Engineer: The target is a bacterial catechol 2,3-dioxygenase-like enzyme of the lactoylglutathione lyase family.

Target sequence: MLKKLMFVTIYVSDQDRALAFYTEKLGLEKVADNPGPDGRFLTVAASDRSVQIVLWPGDPGQGPVGVAPGPVFIESDDLRKEFDVLRSRGVRFVEPEPLDYAFGVRATALDPDGNRIELRQPKRG

Starting antibody Fv, numbered sequentially along each chain: VH: QVQLQQPGSELVRPGASVKLSCKASGYTFTGDPAHWVKQRPGQGLEWIGNIQPYNGKTNYNEKFKRKATLTVDTSSNTAYMELSSLTSEDSAVYFCTVGYNRYWGQGTSVTVSS VL: DVVMTQTPLSLPVSLGDQASISCRSSQSVVDYFGYDSLHWYLQKPGQSPKLLIYKADFRLSGVPDRFSGSGSGTDFTLKISRVEAEDLGVYFCSQGVTTPVTFGGGTKLEIK

Co-folded model of the target and the binder:
Amino acid sequence: MLKKLMFVTIYVSDQDRALAFYTEKLGLEKVADNPGPDGRFLTVAASDRSVQIVLWPGDPGQGPVGVAPGPVFIESDDLRKEFDVLRSRGVRFVEPEPLDYAFGVRATALDPDGNRIELRQPKRG
Amino acid sequence: QVQLQQPGSELVRPGASVKLSCKASGYTFTGDPAHWVKQRPGQGLEWIGNIQPYNGKTNYNEKFKRKATLTVDTSSNTAYMELSSLTSEDSAVYFCTVGYNRYWGQGTSVTVSS
Amino acid sequence: DVVMTQTPLSLPVSLGDQASISCRSSQSVVDYFGYDSLHWYLQKPGQSPKLLIYKADFRLSGVPDRFSGSGSGTDFTLKISRVEAEDLGVYFCSQGVTTPVTFGGGTKLEIK
Repeated sequence: MLKKLMFVTIYVSDQDRALAFYTEKLGLEKVADNPGPDGRFLTVAASDRSVQIVLWPGDPGQGPVGVAPGPVFIESDDLRKEFDVLRSRGVRFVEPEPLDYAFGVRATALDPDGNRIELRQPKRG
Repeated sequence: QVQLQQPGSELVRPGASVKLSCKASGYTFTGDPAHWVKQRPGQGLEWIGNIQPYNGKTNYNEKFKRKATLTVDTSSNTAYMELSSLTSEDSAVYFCTVGYNRYWGQGTSVTVSS
Repeated sequence: DVVMTQTPLSLPVSLGDQASISCRSSQSVVDYFGYDSLHWYLQKPGQSPKLLIYKADFRLSGVPDRFSGSGSGTDFTLKISRVEAEDLGVYFCSQGVTTPVTFGGGTKLEIK
């Protein structure tokens, strides 16, 4: 079953300027800030922290450029089962089957316009 | 439709500097980084560094921190890399790449010759 | 620096063979999004590298489906189910999670 949103991604031209807006103007809280060659993994959230907004380098308002991450990440409690259910409903996927990775199981659904929806089953424990 | 235009070759003397250009068409330098990669003949690829175009923030491979300087002129939609104090070790092909490595220039062959 | 070790260094094949190339990283390349930040490129003689597979197993649009990537964490494989003449060249893997970005040493796919 698809359970909750994990991340949403907003593409920004300047991560520090964006952080100031989301924290100082909108009152969101910085949650993660980790370095990397393509940019910081920089997230903000509302006080309940139910969903993290990733502020990722890119062209504002254009969505992913090149092979940038998809904008929406959704948690599943049993992704291998959900993959079969969704595929039987006609949902297209990038992968022919769900894949194991370091943090659990993953798959990438495509909407009718080709937008990526990243599905994740976290490891239990 | 995306193209990164780089000069084909540069012949330079030891001790000089050279400024390599990477002009984009069909792609606009904004927030996502532009990377530069070195390849010596018969050798692998070395990452030199990148630059976030809007704010000018750079990340360098420590090996190249005193060799390369990265800039972007957003008004001309052109990324630049300046290589200083050239030696024969700097003779290589230099690539620019954007779009999280989806798009590559064809490379500039730099020859440092006495 | 994350060391990317490719094997074999040279892979002689006949056209139509299956080819398999290994890339091992000295530490995990899993990024904070949960992707394996491991990418595969083909460089043909006199050309720039071309991205084939990104994030370990996502095939770039326009790349033939005979190319597939697999693996996770530190151990990754690129497979070509039926080698064609246009597939010949040098294959590189890279990691993009830790500065500096690093590349494998390359695997030359060539006719035996």

Analyst: All structures and binding effects here are computed, and confirming them would take experiments.

Engineer: The first candidate combines heavy Gly31 to Leu, heavy Asn50 to Trp and light Asp31 to Leu. Gly31 and Asn50 hydrogen-bond to the backbone of target Gly58 and Pro37 respectively, while Asp31 grazes target Phe103. What happens?

Analyst: Predicted binding is greatly reduced, and the starting design remains the running best. No reliable pose emerges. Larger side chains may crowd those backbone contacts, but no single replacement can be blamed.

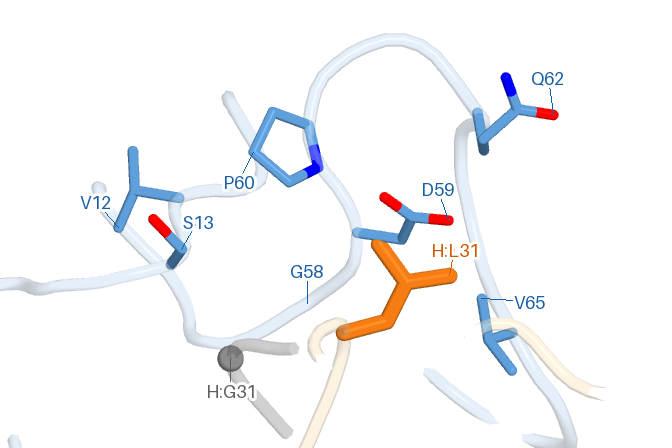
Heavy Gly31 to Leu is overlaid on the starting pose near target Gly58, Asp59 and Pro60, with the old side chain gray, the new one orange and target residues blue. The close-ups each come from a single predicted structure, whose polar contacts are dashed; some don't hold up in repeat predictions, and the text doesn't count them.

Engineer: What about light Gly34 to Glu, in CDR-L1? The glycine only brushes target Tyr101, Phe103, Arg106 and Arg120.

Analyst: It comes out ahead in the prediction and becomes the running best. Glu34 forms a salt bridge with target Arg120, hydrogen-bonds to Tyr101, and rests against Tyr101 and Phe103. An acidic side chain probably suits this gap beside the arginines, although heavy Asn55 loses its hydrogen bond to target Asp14.

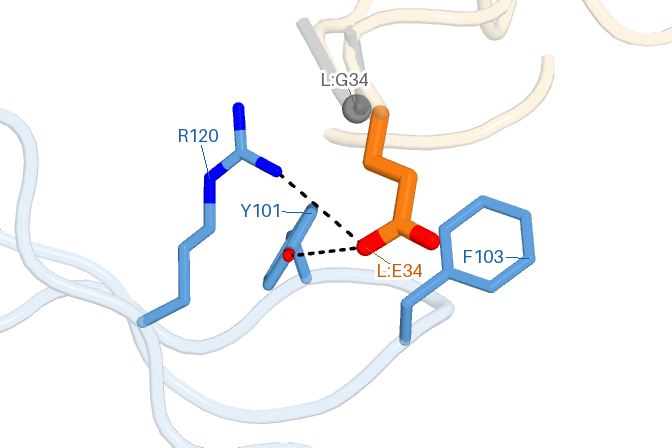
Light Gly34 to Glu is shown with target Tyr101, Phe103 and Arg120.

Engineer: Next are heavy Asp32 to Val, heavy Pro33 to Thr and light Thr99 to Glu. Asp32 skims target Pro57, Gly58 and Val65, Pro33 lies against target Asp38, and Thr99 grazes target Gly36 and Pro37.

Analyst: This candidate falls far behind in the prediction, with no dependable pose. Losing the rigid proline could reshape CDR-H1, and Glu99 could bring negative charge near target Asp38, but both are guesses.

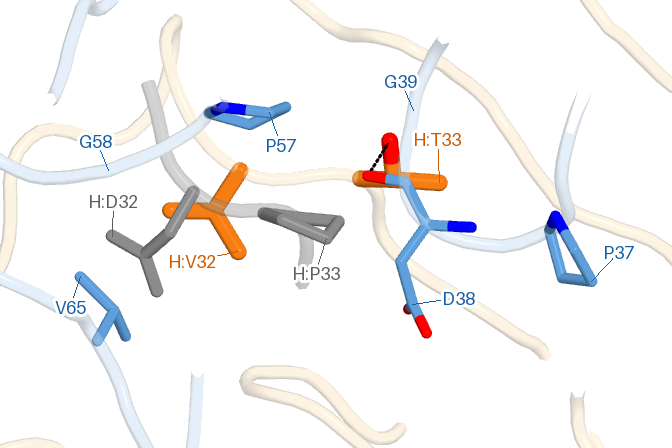
Heavy Pro33 to Thr and Asp32 to Val appear near target Asp38, Pro57, Gly58 and Val65.

Engineer: Suppose the only replacement is heavy Pro33 to Tyr, at that contact with target Asp38?

Analyst: Predicted binding is reduced. The tyrosine reaches target Pro37, Asp38, Gly39 and Pro57 and hydrogen-bonds to the Arg40 backbone. However, hydrogen bonds from heavy His35 to target Asp38 and from heavy Gly99 to target Val67 disappear. The ring seems to gain its contacts by disturbing the surrounding fit.

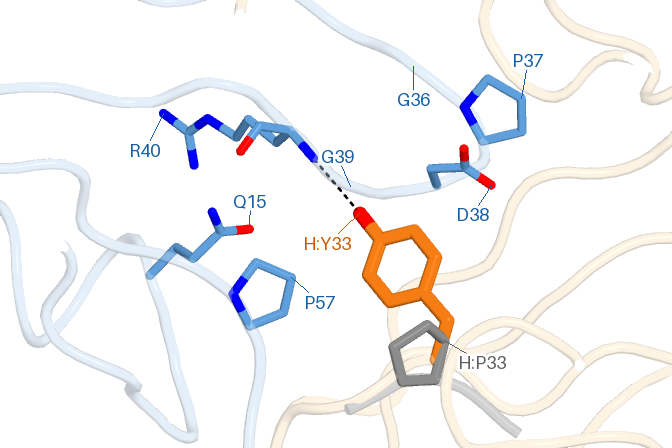
Heavy Pro33 to Tyr is drawn with target Pro37, Asp38, Gly39, Arg40 and Pro57.

Engineer: How does light Tyr32 to Asp fare? The tyrosine sits against target Asn34 and Phe41.

Analyst: It comes out behind in the prediction. Asp32 keeps both neighbors and adds a hydrogen bond to target Asn34, so the contacts don't explain the loss. Holding a charge beside a phenylalanine may be costly.

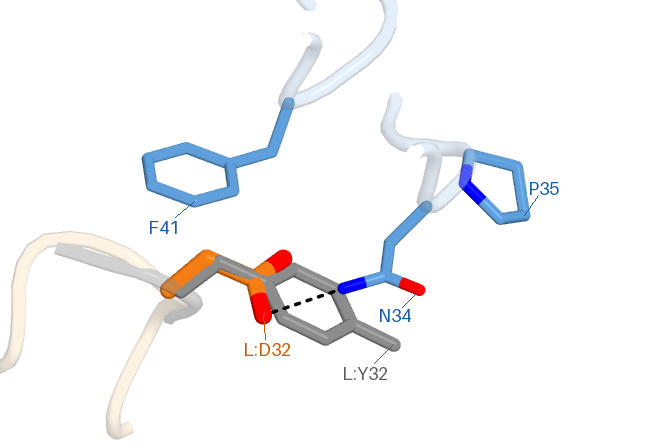
Light Tyr32 to Asp is shown beside target Asn34, Pro35 and Phe41.

Engineer: Now take heavy Asp32 to Gly, heavy Gln52 to His and light Tyr35 to Lys. Asp32 and Gln52 make only glancing contacts, around target Gly58 and Asp38 respectively. Tyr35 lies against target Phe73, Arg106, Glu118 and Arg120, hydrogen-bonding to Glu118.

Analyst: Predicted binding drops sharply, and no trustworthy pose is found. Trading a well-seated ring for a positive charge near target arginines is a plausible cause, though the heavy replacements could also contribute.

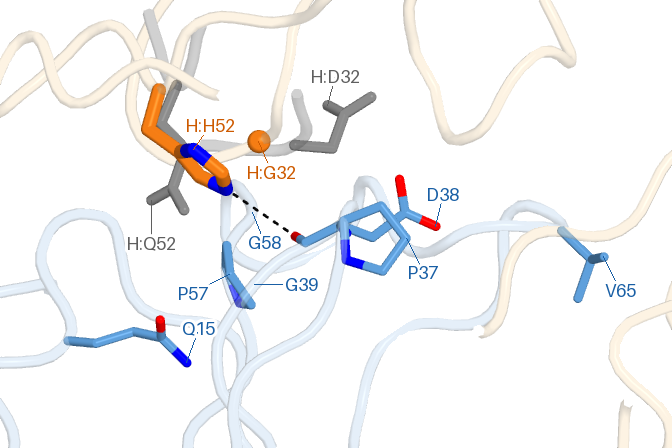
Heavy Gln52 to His and Asp32 to Gly appear near target Asp38, Gly39, Pro57 and Gly58.

Engineer: What about heavy Thr28 to Arg with heavy Arg102 to Lys? Thr28 has no lasting target contact, and Arg102, in CDR-H3, rests on target Gly66.

Analyst: Predicted binding is improved, making this the running best. Lys102 touches both target Gly66 and Val67, while Arg28 just reaches target Asp59. Heavy Asp32 and Tyr100 settle against target Val65 as heavy Tyr27 eases away. A slimmer side chain at 102 and positive charge near Asp59 could each help, but their effects can't be separated.

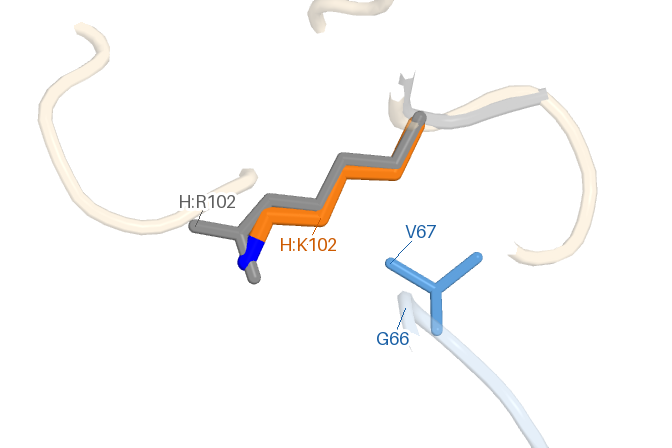
Heavy Arg102 to Lys is drawn with target Gly66 and Val67.

Engineer: Another candidate has heavy Asp32 to Leu, heavy Pro33 to Tyr and light Phe58 to His. Asp32 now contacts target Gly58 and Val65, Pro33 meets target Asp38, and Phe58 leans on target Arg106 and Arg116.

Analyst: The prediction puts it far behind. Tyr33 again spreads over target Pro37 to Gly39, Leu32 keeps only Val65, and His58 merely brushes Arg106 and Thr108. Heavy Thr30 loses its hold on target Gly58 and Asp59. Tyr33 is already unfavorable alone, and the other replacements may compound that.

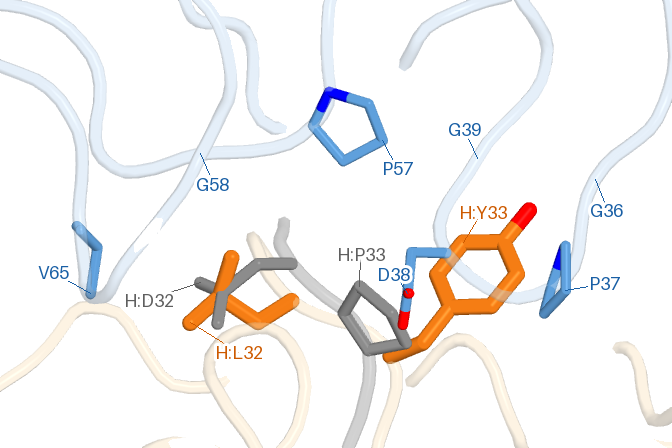
Heavy Pro33 to Tyr and Asp32 to Leu are shown with target Pro37, Asp38, Pro57 and Val65.

Engineer: And heavy Tyr27 to Lys? In the running best, that tyrosine hardly reaches target Val65.

Analyst: Predicted binding is reduced. Lys27 makes a salt bridge with target Asp59, but heavy Asp32 ends up near that same acid and leaves target Val65. Heavy Thr30 swaps its hydrogen bond to the target Gly58 backbone for one to Asp59. The rearrangement apparently costs more than the salt bridge earns.

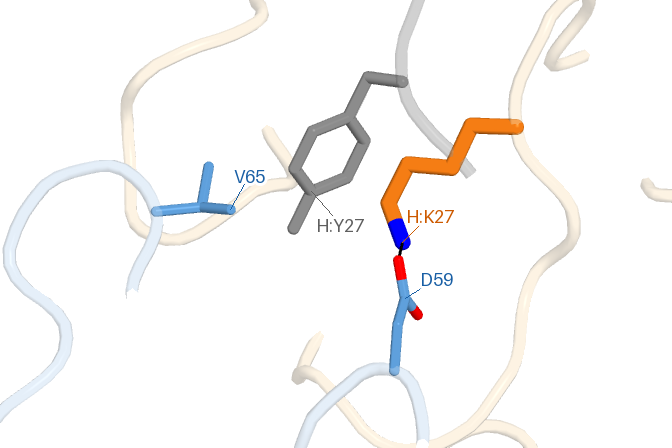
Heavy Tyr27 to Lys appears with target Asp59 and Val65.

Engineer: What if heavy Tyr27 to Lys comes with light Phe58 to His? Tyr27 grazes target Val65, and Phe58, in CDR-L2, lies against target Arg106 and Arg116.

Analyst: Together they come out far behind in the prediction. Lys27 causes much the same rearrangement, and His58 only skims target Arg106 and Thr108. The loss exceeds that of Lys27 alone, suggesting that phenylalanine is the better partner for the arginines, perhaps through cation–pi attraction.

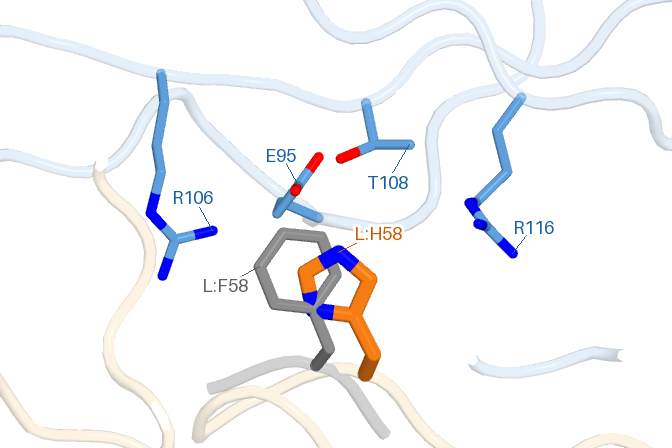
Light Phe58 to His is drawn with target Arg106, Thr108 and Arg116.

Engineer: Consider heavy Tyr100 to Gln, heavy Asn101 to Arg and light Tyr32 to Gly. Tyr100 contacts target Asp38, Trp56, Val65, Val67 and Ala68, hydrogen-bonding to Trp56 and the Pro57 backbone. Asn101 has no stable contact, and Tyr32 rests on target Asn34 and Phe41.

Analyst: This candidate comes out ahead in the prediction and is the new running best. Gln100 hydrogen-bonds to the backbone of target Val67 and Ala68, Arg101 forms a salt bridge with target Asp38, and Gly32 scarcely meets target Phe41. The new polar pairings may outweigh the lost aromatic surface, though the credit belongs to the combination.

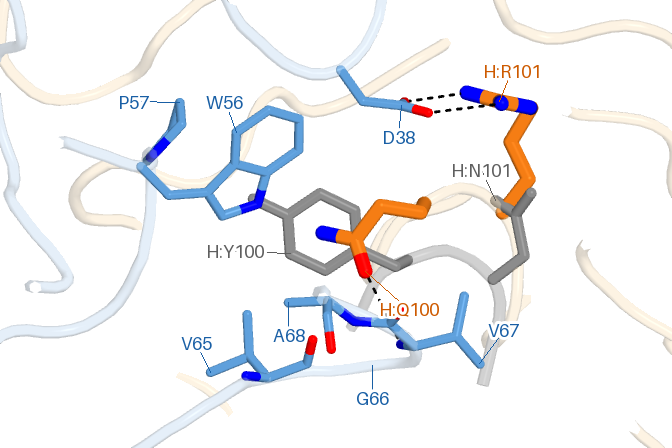
Heavy Tyr100 to Gln and Asn101 to Arg are shown with target Asp38, Trp56, Val67 and Ala68.

Engineer: How about light Phe33 to Met? The ring nestles among target Phe41, Val54, Trp56, Pro69 and Phe73, and its backbone hydrogen-bonds to target Arg120.

Analyst: Predicted binding is essentially unchanged, so Phe33 stays. Methionine gives up target Val54 and Trp56, picks up Phe7 and keeps the rest. This hydrophobic pocket seems to accept a flexible nonpolar chain as well as a ring.

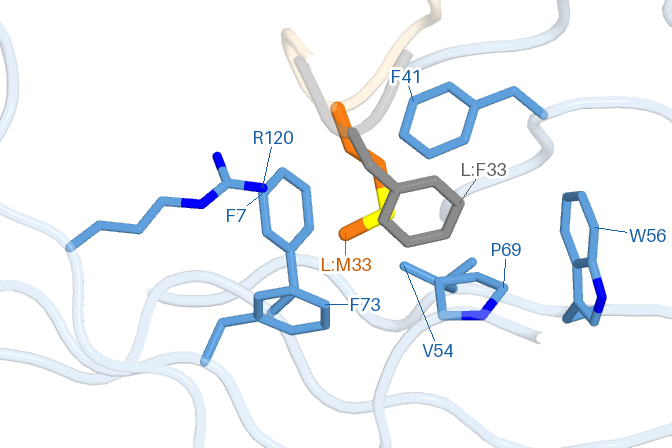
Light Phe33 to Met appears among target Phe7, Phe41, Val54, Trp56, Pro69 and Phe73.

Engineer: Then heavy Gln100 to Glu? The glutamine sits against target Asp38 and hydrogen-bonds to the Val67 and Ala68 backbone.

Analyst: That replacement reduces predicted binding. Glu100 gains a hydrogen bond to target Trp56 but loses the backbone bonds and puts negative charge beside Asp38. The position probably prefers a neutral side chain that can donate hydrogen bonds, as glutamine and tyrosine can.

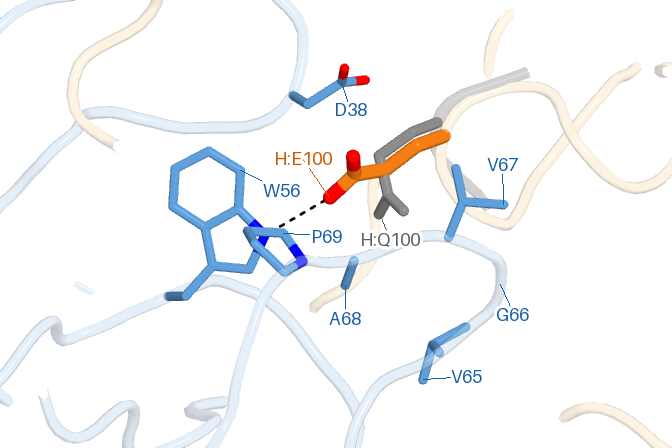
Heavy Gln100 to Glu is drawn with target Asp38, Trp56, Val67 and Ala68.

Engineer: What does light Val30 to Ile do? The valine touches target Phe103.

Analyst: The prediction is about level, and Val30 is kept. Isoleucine meets the same ring, so its extra carbon apparently adds little.

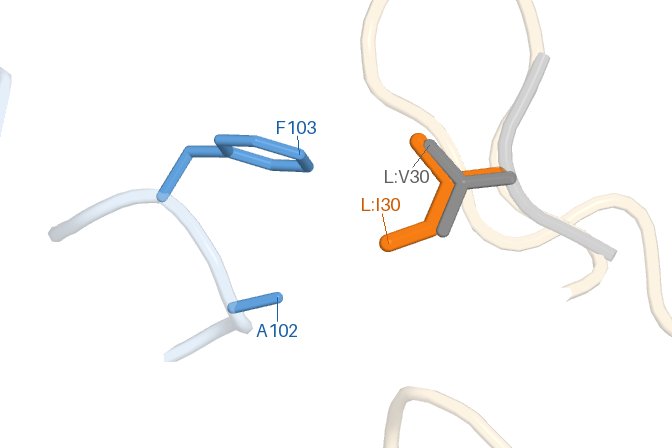
Light Val30 to Ile is shown beside target Ala102 and Phe103.

Engineer: Which design is best overall?

Analyst: It carries heavy Arg28, Gln100, Arg101 and Lys102 with light Gly32 and Glu34. Its predicted binding is greatly improved over the start, with moderate confidence in the modelled interface.

Final sequence: VH: QVQLQQPGSELVRPGASVKLSCKASGYRFTGDPAHWVKQRPGQGLEWIGNIQPYNGKTNYNEKFKRKATLTVDTSSNTAYMELSSLTSEDSAVYFCTVGQRKYWGQGTSVTVSS VL: DVVMTQTPLSLPVSLGDQASISCRSSQSVVDGFEYDSLHWYLQKPGQSPKLLIYKADFRLSGVPDRFSGSGSGTDFTLKISRVEAEDLGVYFCSQGVTTPVTFGGGTKLEIK

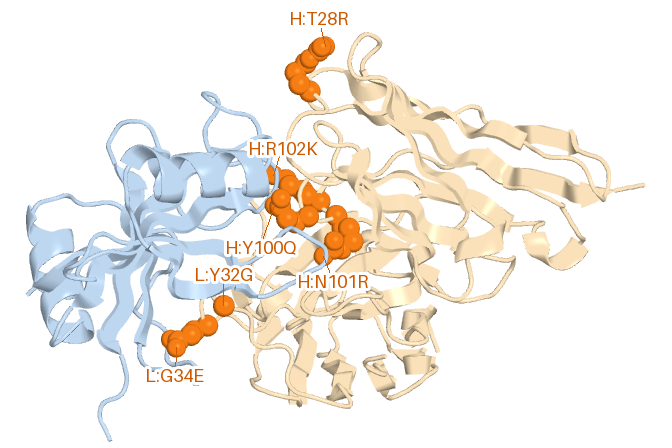
The whole final complex has the target in pale blue, the binder in pale orange and the changed side chains as orange spheres.

Engineer: So what does this target want from a binder?

Analyst: On the light chain, the predictions favor Phe or Met at 33 in the hydrophobic pocket, Tyr35 bonding to target Glu118 and Arg120, and Asp57 and Phe58 at target Arg106. They also favor Glu over Gly at 34, although its clear contact in the final model is with target Phe103 alone.

On the heavy chain, they favor Pro33, His35 and Arg101 around target Asp38, with a neutral hydrogen-bond donor at 100 and Lys102 along target Gly66 to Ala68. Thr30, Gly31 and Asn50 hold the target backbone, while Tyr54 bonds to target Arg17.

They disfavor acids at heavy 100 and light 32, tyrosine at heavy 33, lysine at heavy 27 and probably histidine at light 58. A new contact can leave predicted binding weaker when it displaces existing hydrogen bonds.